# Mutational analysis of a minibinder against a Strongyloidea I-set domain

The target is an immunoglobulin I-set domain-containing protein from Strongyloidea, possibly represented by a single domain. Its binding site comprises strands near both ends of the chain, together with the C-terminal tail. All structures and outcomes described here are computational predictions, not measurements.

Target sequence: MPAPVIYGEPKIRSTENGSVFLEVVVTGADPTKTKWMLQGKELEQNECYIFSHSDEGGNRKKLTCEIKDFDKPLAGEYKAVFYSADGENSATFNVTAGSKVFSIA

Starting binder, 77 residues: GATYNATIDPPQTVTHDGRTFHMRLMSFPDNGEPVALLNLTITDADGTETERELRIDDDPPTVEPDDDDIYTLTELN

Co-folded model of the target and the binder:
């Protein structure tokens, strides 16, 4: 089984609830074996991190990590590592906390 | 593997004209996309919420929560 292949571009998005979603679509992966990492350490699903996956048609799977209540301490290098029977691949999300401030007039 | 970069600002809350503006900016400077997206929720004094997603380019964005009010969001610094 060849290593999984990334389909399209990985995405980072935010919602009005303050969550940040790290998303990548892959072909040929067993989504149940996906690892999510921050700064080289494997993350566990908990109140801060929700892992999920969904079918996208064909053999494409969308792999998702939701970061709840994103703020400066949660910034860093995130990595999704995904596997086939005989191969692996990864997507890296470098998330930087910004400091822009807005005014209303 | 592939690498993707983004800057995500911490959420900001500003009170103006009795409304609460809750904002979060994302920008994607290293991906070849010159796009900055602002997620905005405006809460009126009566608790009514208006949600917007605004693209931020060279010009300051505006938002019109009702027919009578237009606000300009200006980046400081």
């Amino acid at each position: 089984m060849p290593a999984p292949v990334i389909y399209g571009e990985p995405k980072i998005r935010s919602t009005e609830n303050g969550s940040v979603f790290l998303e990548v679509v892959v072909t040929g992966a067993d989504p149940t074996k996906t690892k999510w990492m921050l700064q080289g350490k494997e993350l566990e699903q908990n109140e801060c991190y929700i892992f999920s996956h969904s079918d996208e048609g064909g053999n494409r799977k969308k792999l998702t990590c939701e970061i709840k209540d994103f703020d400066k301490p949660l910034a860093g290098e995130y990595k999704a590592v995904f596997y086939s029977a005989d191969g692996e691949n990864s997507a890296t999300f470098n998330v930087t906390a910004g400091s822009k401030v807005f005014s209303i007039a | 593997g592939a690498t993707y970069n983004a800057t995500i600002d911490p959420p900001q809350t500003v009170t103006h004209d009795g409304r609460t503006f809750h904002m979060r900016l994302m920008s994607f400077p290293d991906n070849g996309e010159p796009v900055a997206l602002l997620n905005l929720t405006i809460t009126d004094a009566d608790g009514t919420e208006t949600e917007r997603e605004l693209r931020i380019d060279d010009d300051p964005p505006t938002v019109e929560p009702d027919d009578d009010d237009i606000y300009t969001l200006t980046e400081l610094n």

The binder's first strand pairs with the target backbone between S90 and G98, while its later strands meet the target's tail, K100 to A105. Each variant is built on and compared with the current lead, initially the starting design. Mutations always refer to the binder.

## Y4Q/R24I

The Y4Q/R24I variant is predicted to bind about as tightly as the current lead, which stays. Binder Q4 keeps the strand pairing and exchanges packing on target K11 and F93 for a hydrogen bond to the target's P10 backbone. Binder I24 still touches target G18 but cannot reproduce arginine's hydrogen bonds to the G18 and F70 backbones.

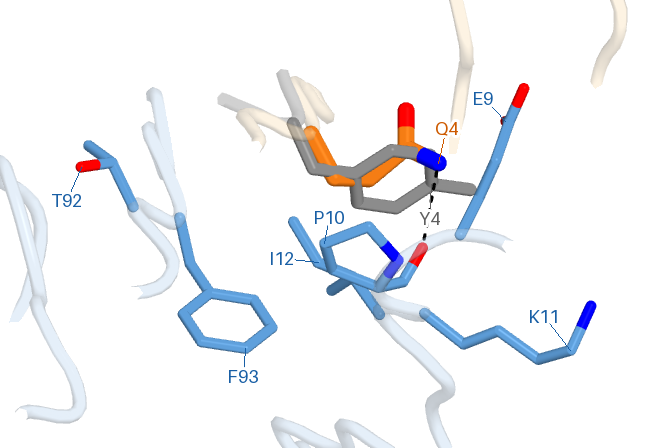
Y4Q near target P10, K11, I12 and F93, with the old side chain gray, the new one orange and target residues blue. Each close-up shows one of several predicted models, with close polar atoms joined by dashes; some don't hold up in repeat predictions, and the text doesn't count them.

## Q12M/N39S/T41V

Q12M/N39S/T41V leaves predicted affinity at baseline and is not retained. In the second strand, methionine gives up hydrogen bonds to the target's K100 and F102 backbones and packs against V101 and F102. Binder S39 and V41 both reach target E16, possibly offsetting that loss.

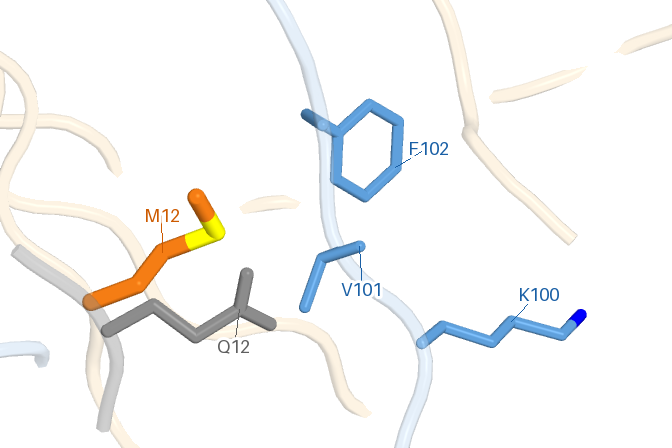
Q12M beside target K100, V101 and F102.

## Y4W/E51D

Modelled binding remains comparable after Y4W/E51D, so the lead stands. Tryptophan loses the tyrosine's packing but preserves backbone pairing with target T92 and N94. Binder D51, like the glutamate before it, leaves a negative charge near target E16.

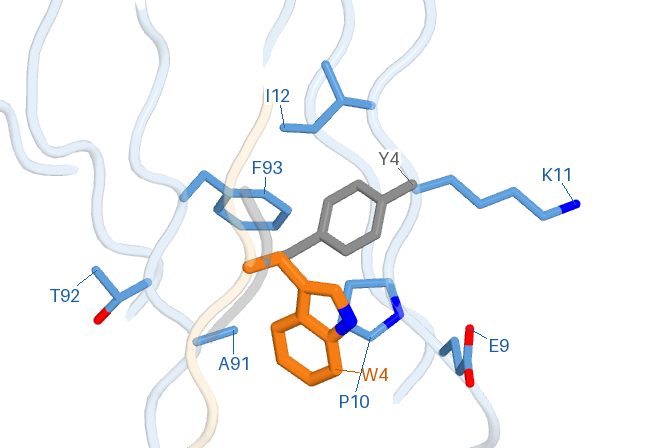
Y4W near target P10, K11, I12 and F93.

## Y4H

In silico, Y4H is on par with the current lead and does not replace it. Histidine packs along target P10 to I12 and hydrogen-bonds to the P10 backbone, but misses F93. The tolerance of glutamine, tryptophan and histidine suggests that this position contributes mainly through its backbone.

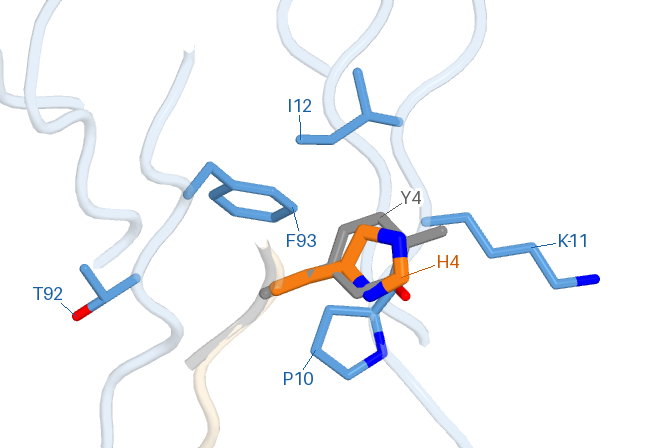
Y4H beside target P10, K11, I12 and F93.

## I8A/E51I/I70N

I8A/E51I/I70N brings a steep predicted decline in affinity, with no reliable complex emerging. Binder I8 normally rests against target V20, F70 and V95, a hydrophobic patch that alanine is probably too small to cover. Binder E51 lay near target E16 and I70 only grazed A105, although neither mutation can be excluded as a cause.

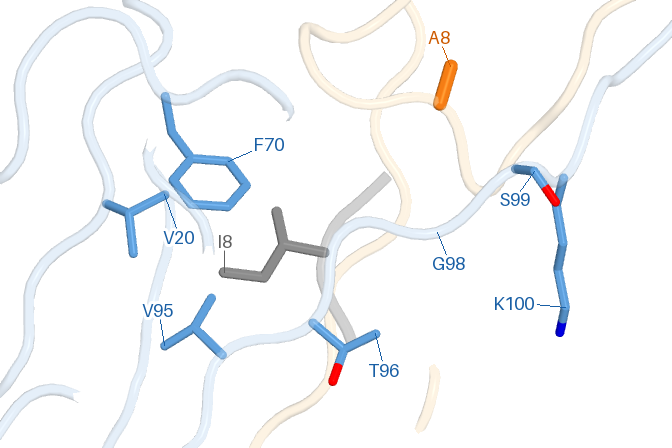
I8A, overlaid on the earlier pose, near target V20, F70 and V95.

## P10R

On its own, P10R is expected to tighten binding, and it becomes the current lead. The loop proline scarcely reached target D71 and G98, whereas the arginine forms a backbone hydrogen bond with G98. Proline lacks an amide hydrogen and restricts the chain, so the gain may owe more to the backbone than to the charge.

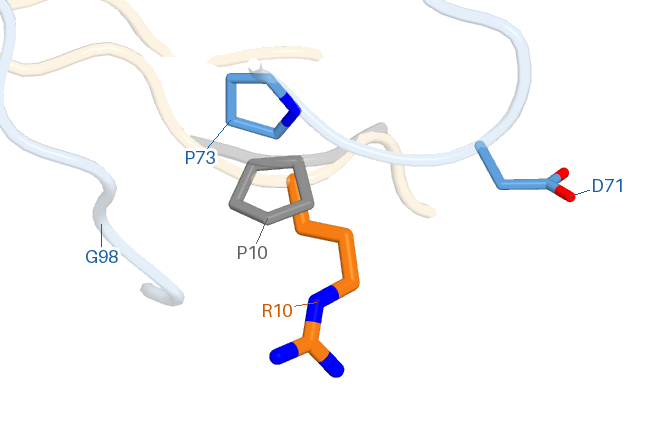
P10R near target D71, P73 and G98.

## H16N/T72S

Against the current lead, H16N/T72S lowers predicted affinity. In the second strand, asparagine replaces histidine's packing on target I104 with a hydrogen bond to its backbone, while binder S72 still pairs with target A105. Binder L38 and I56 also leave target F102, so poorer hydrophobic coverage of the tail is a plausible cause.

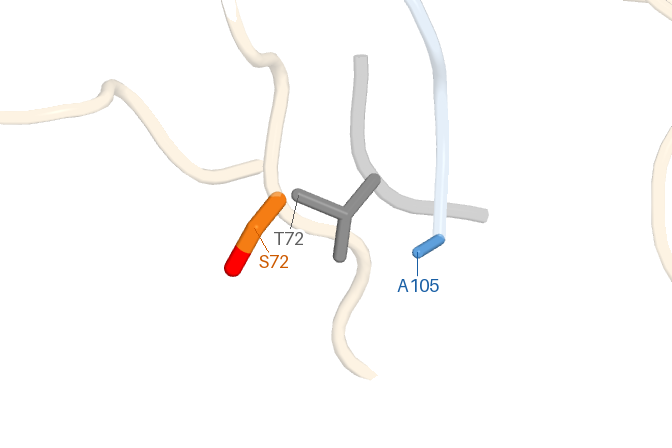
T72S beside target A105.

## A2D/Y4D/F21M

Computed binding deteriorates sharply after A2D/Y4D/F21M, and the binder's placement becomes uncertain. Binder A2 and Y4 paired with the target strand, and F21 packed on target I104. Aspartate is a poor strand former, so introducing it twice may disrupt the pairing, though the loss of the F21 ring could also contribute.

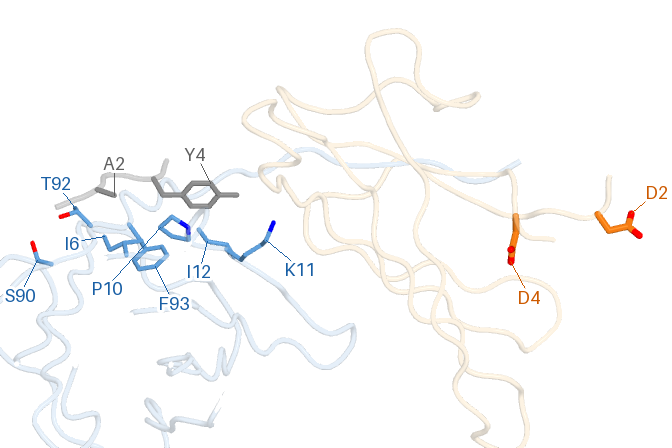
Y4D and A2D, overlaid on the earlier pose, near target P10, I12, S90 and T92.

## A6L/M23F/R24M

The modelled affinity of A6L/M23F/R24M falls far below the current lead's, without a dependable bound structure. Binder A6 lay against target I12, M23 against F102 and R24 against G18. Bulkier residues at positions 6 and 23 may crowd the interface. Losing arginine seems a weaker explanation, since the R24I-containing variant was tolerated.

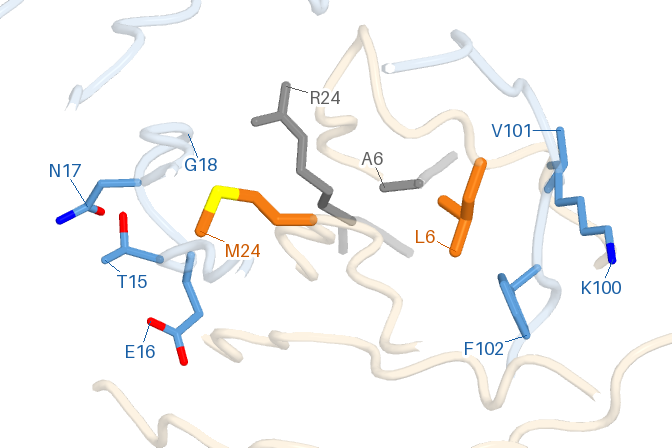
A6L and R24M, overlaid on the earlier pose, with target T15 to G18 and K100 to F102.

## Q12I/T72S/T74S

A large drop in affinity is predicted for Q12I/T72S/T74S. Isoleucine retains packing on target V101 but loses the hydrogen bond to F102. Both serines preserve backbone pairing with the target's tail, although serine favors strands less than threonine does. Packing also loosens along the binder's first strand, but no single contact explains so large a loss.

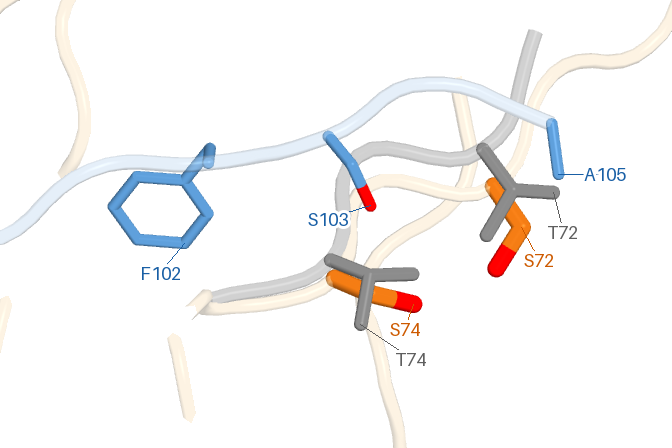
T74S and T72S beside target F102, S103 and A105.

## P11H/L73T

P11H/L73T is expected to bind far less tightly than the current lead. Binder H11 newly reaches target E16 and G18, while T73 loses leucine's marginal contact with the tail. The backbone bond between binder R10 and target G98 disappears, suggesting that the loop reaches its new partners at the expense of existing ones.

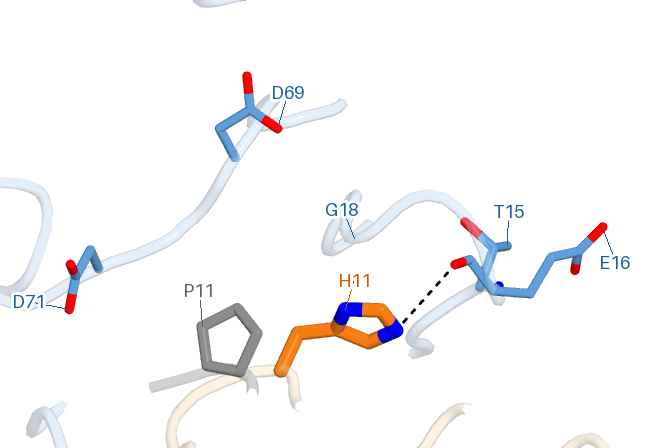
P11H near target T15, E16 and G18.

## Q12R/T43H

Q12R/T43H raises predicted affinity substantially and becomes the current lead. Binder R12 keeps the packing on target V101 and extends to S103, where it forms a hydrogen bond. In the fourth strand, H43 packs on and hydrogen-bonds to target E16, which threonine did not steadily reach. Longer polar side chains appear to suit these partners, but their contributions cannot be separated. The gain comes despite reduced packing by binder Y4.

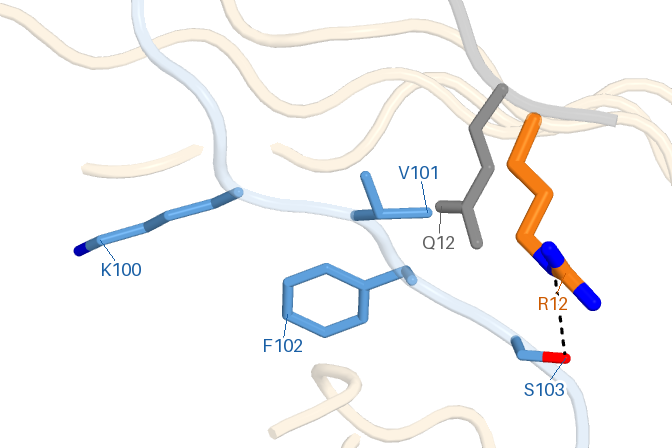
Q12R alongside target V101, F102 and S103.

## I70E/L73F

Predicted binding worsens greatly after I70E/L73F. Binder E70 only brushes target A105, and F73 packs on I104 more fully than leucine did. However, binder M23 and T72 lose packing on target S103 and A105. The larger ring may displace the tail, though these changes account poorly for the size of the decline.

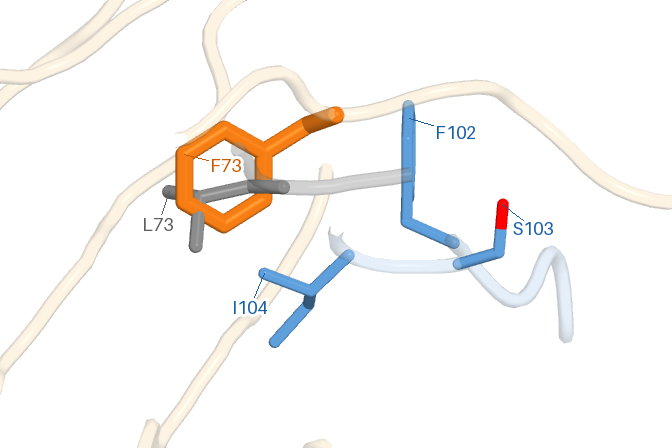
L73F beside target F102, S103 and I104.

## N5H/H43N/E75K

In silico, N5H/H43N/E75K binds far more weakly than the current lead. Binder H5 maintains the hydrogen bond to target N94, but the shorter N43 loses hold of target E16. In the last strand, E75K reverses the charge beside target K100. Both the lost contact and the new repulsion probably count against it.

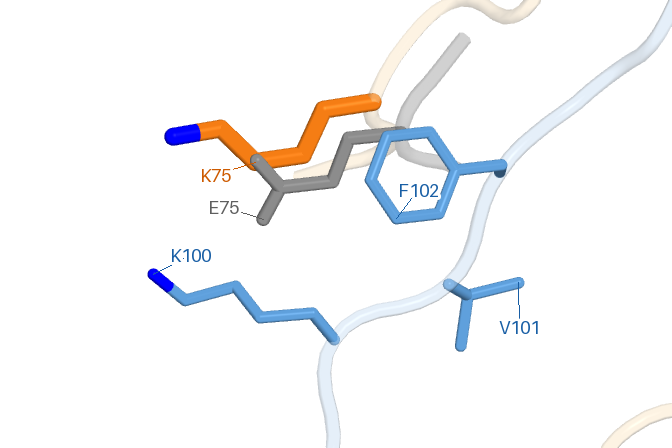
E75K beside target K100, V101 and F102.

## R24H/E75K

R24H/E75K produces a large computed fall in affinity. Histidine engages target S14 and G18 in place of arginine's hydrogen bonds to the G18 and F70 backbones. Binder K75 again faces target K100. Its presence in both heavily penalized variants implicates repulsion, although it is never tested alone.

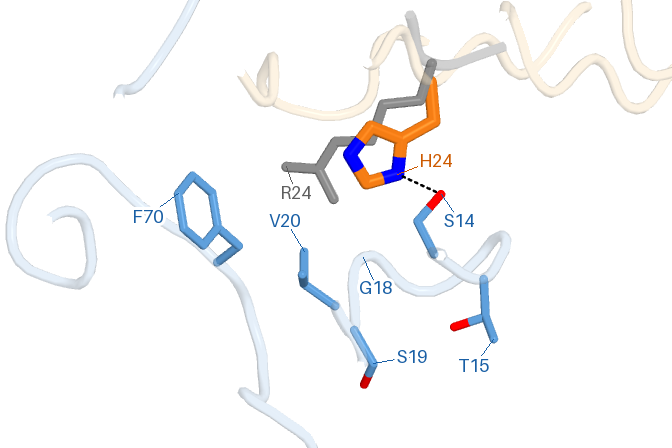
R24H near target S14, G18 and F70.

## H16K/M26L/S27R

The H16K/M26L/S27R variant is predicted to bind more tightly, and it becomes the current lead. Binder K16 preserves packing on target I104, presumably through its aliphatic stem, and binder V14 joins it there. In the third strand, L26 extends methionine's coverage of target I12 and R13 to S14. Binder R27 newly packs on target K100, so the added packing apparently outweighs like-charge repulsion in this combination.

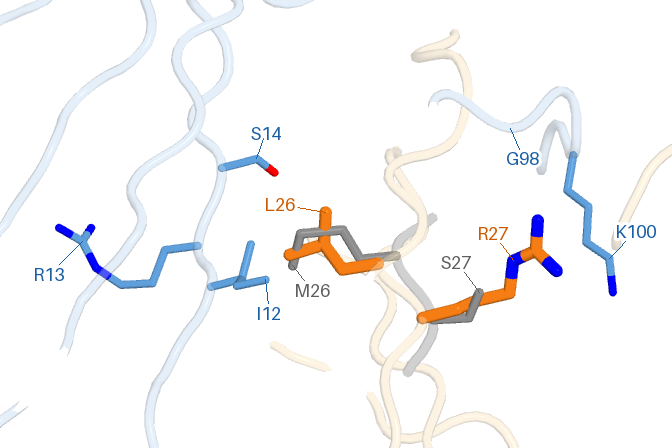
M26L and S27R near target I12, R13, S14 and K100.

## D9N

Relative to the current lead, D9N reduces expected affinity and is not retained. Asparagine keeps this loop residue's packing on target G98 and K100 and its hydrogen bonds to the S99 and K100 backbones. Binder R27, however, leaves target K100, and binder R12 loses its bond to S103. The aspartate's charge may help stabilize this cluster of basic residues.

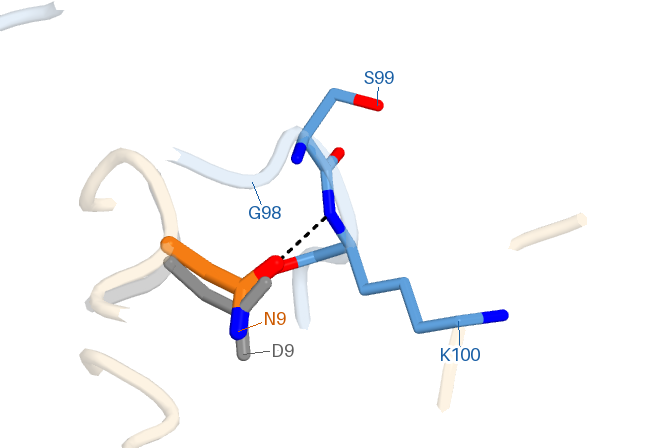
D9N beside target G98, S99 and K100.

## The best design and the target's preferences

The best design carries P10R, Q12R, H16K, M26L, S27R and T43H. Its interface is confidently modelled, and it is predicted to bind far more tightly than the starting design.

Final sequence: GATYNATIDRPRTVTKDGRTFHMRLLRFPDNGEPVALLNLTIHDADGTETERELRIDDDPPTVEPDDDDIYTLTELN

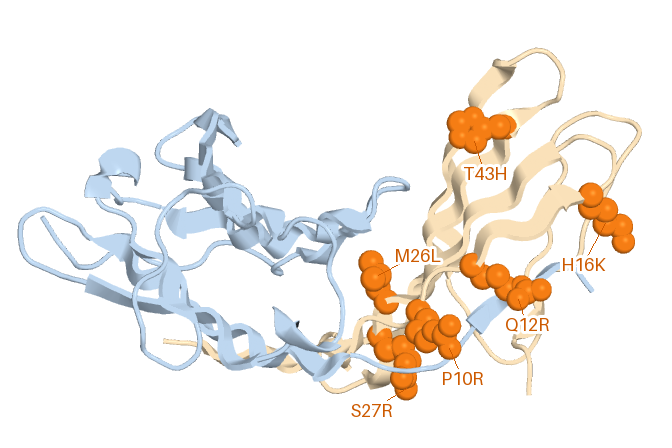
The final complex, with the target pale blue, the binder pale orange and side chains that differ from the start shown as orange spheres.

The predictions favor a binder that pairs its backbone with both the target's S90 to G98 strand and its tail. Binder position 4 accepts varied neutral side chains, while position 6 probably needs to stay small and position 8 to remain a sizeable hydrophobe against target V20, F70 and V95. Binder positions 16, 21, 23 and 25 supply nonpolar surface for target F102 and I104, and leucine at 26 covers I12 to S14.

Among polar residues, the predictions favor arginine over proline at binder position 10, and arginine at 12 together with histidine at 43, reaching target S103 and E16 respectively. Acidic residues at binder positions 9 and 75 suit target K100, although a nearby arginine that adds packing is tolerated.

The clearest change to avoid is neutralizing binder D9. Evidence from combined mutations also argues against aspartates in the first strand, lysine at 75, serine at 72, and replacing L73 with threonine or phenylalanine.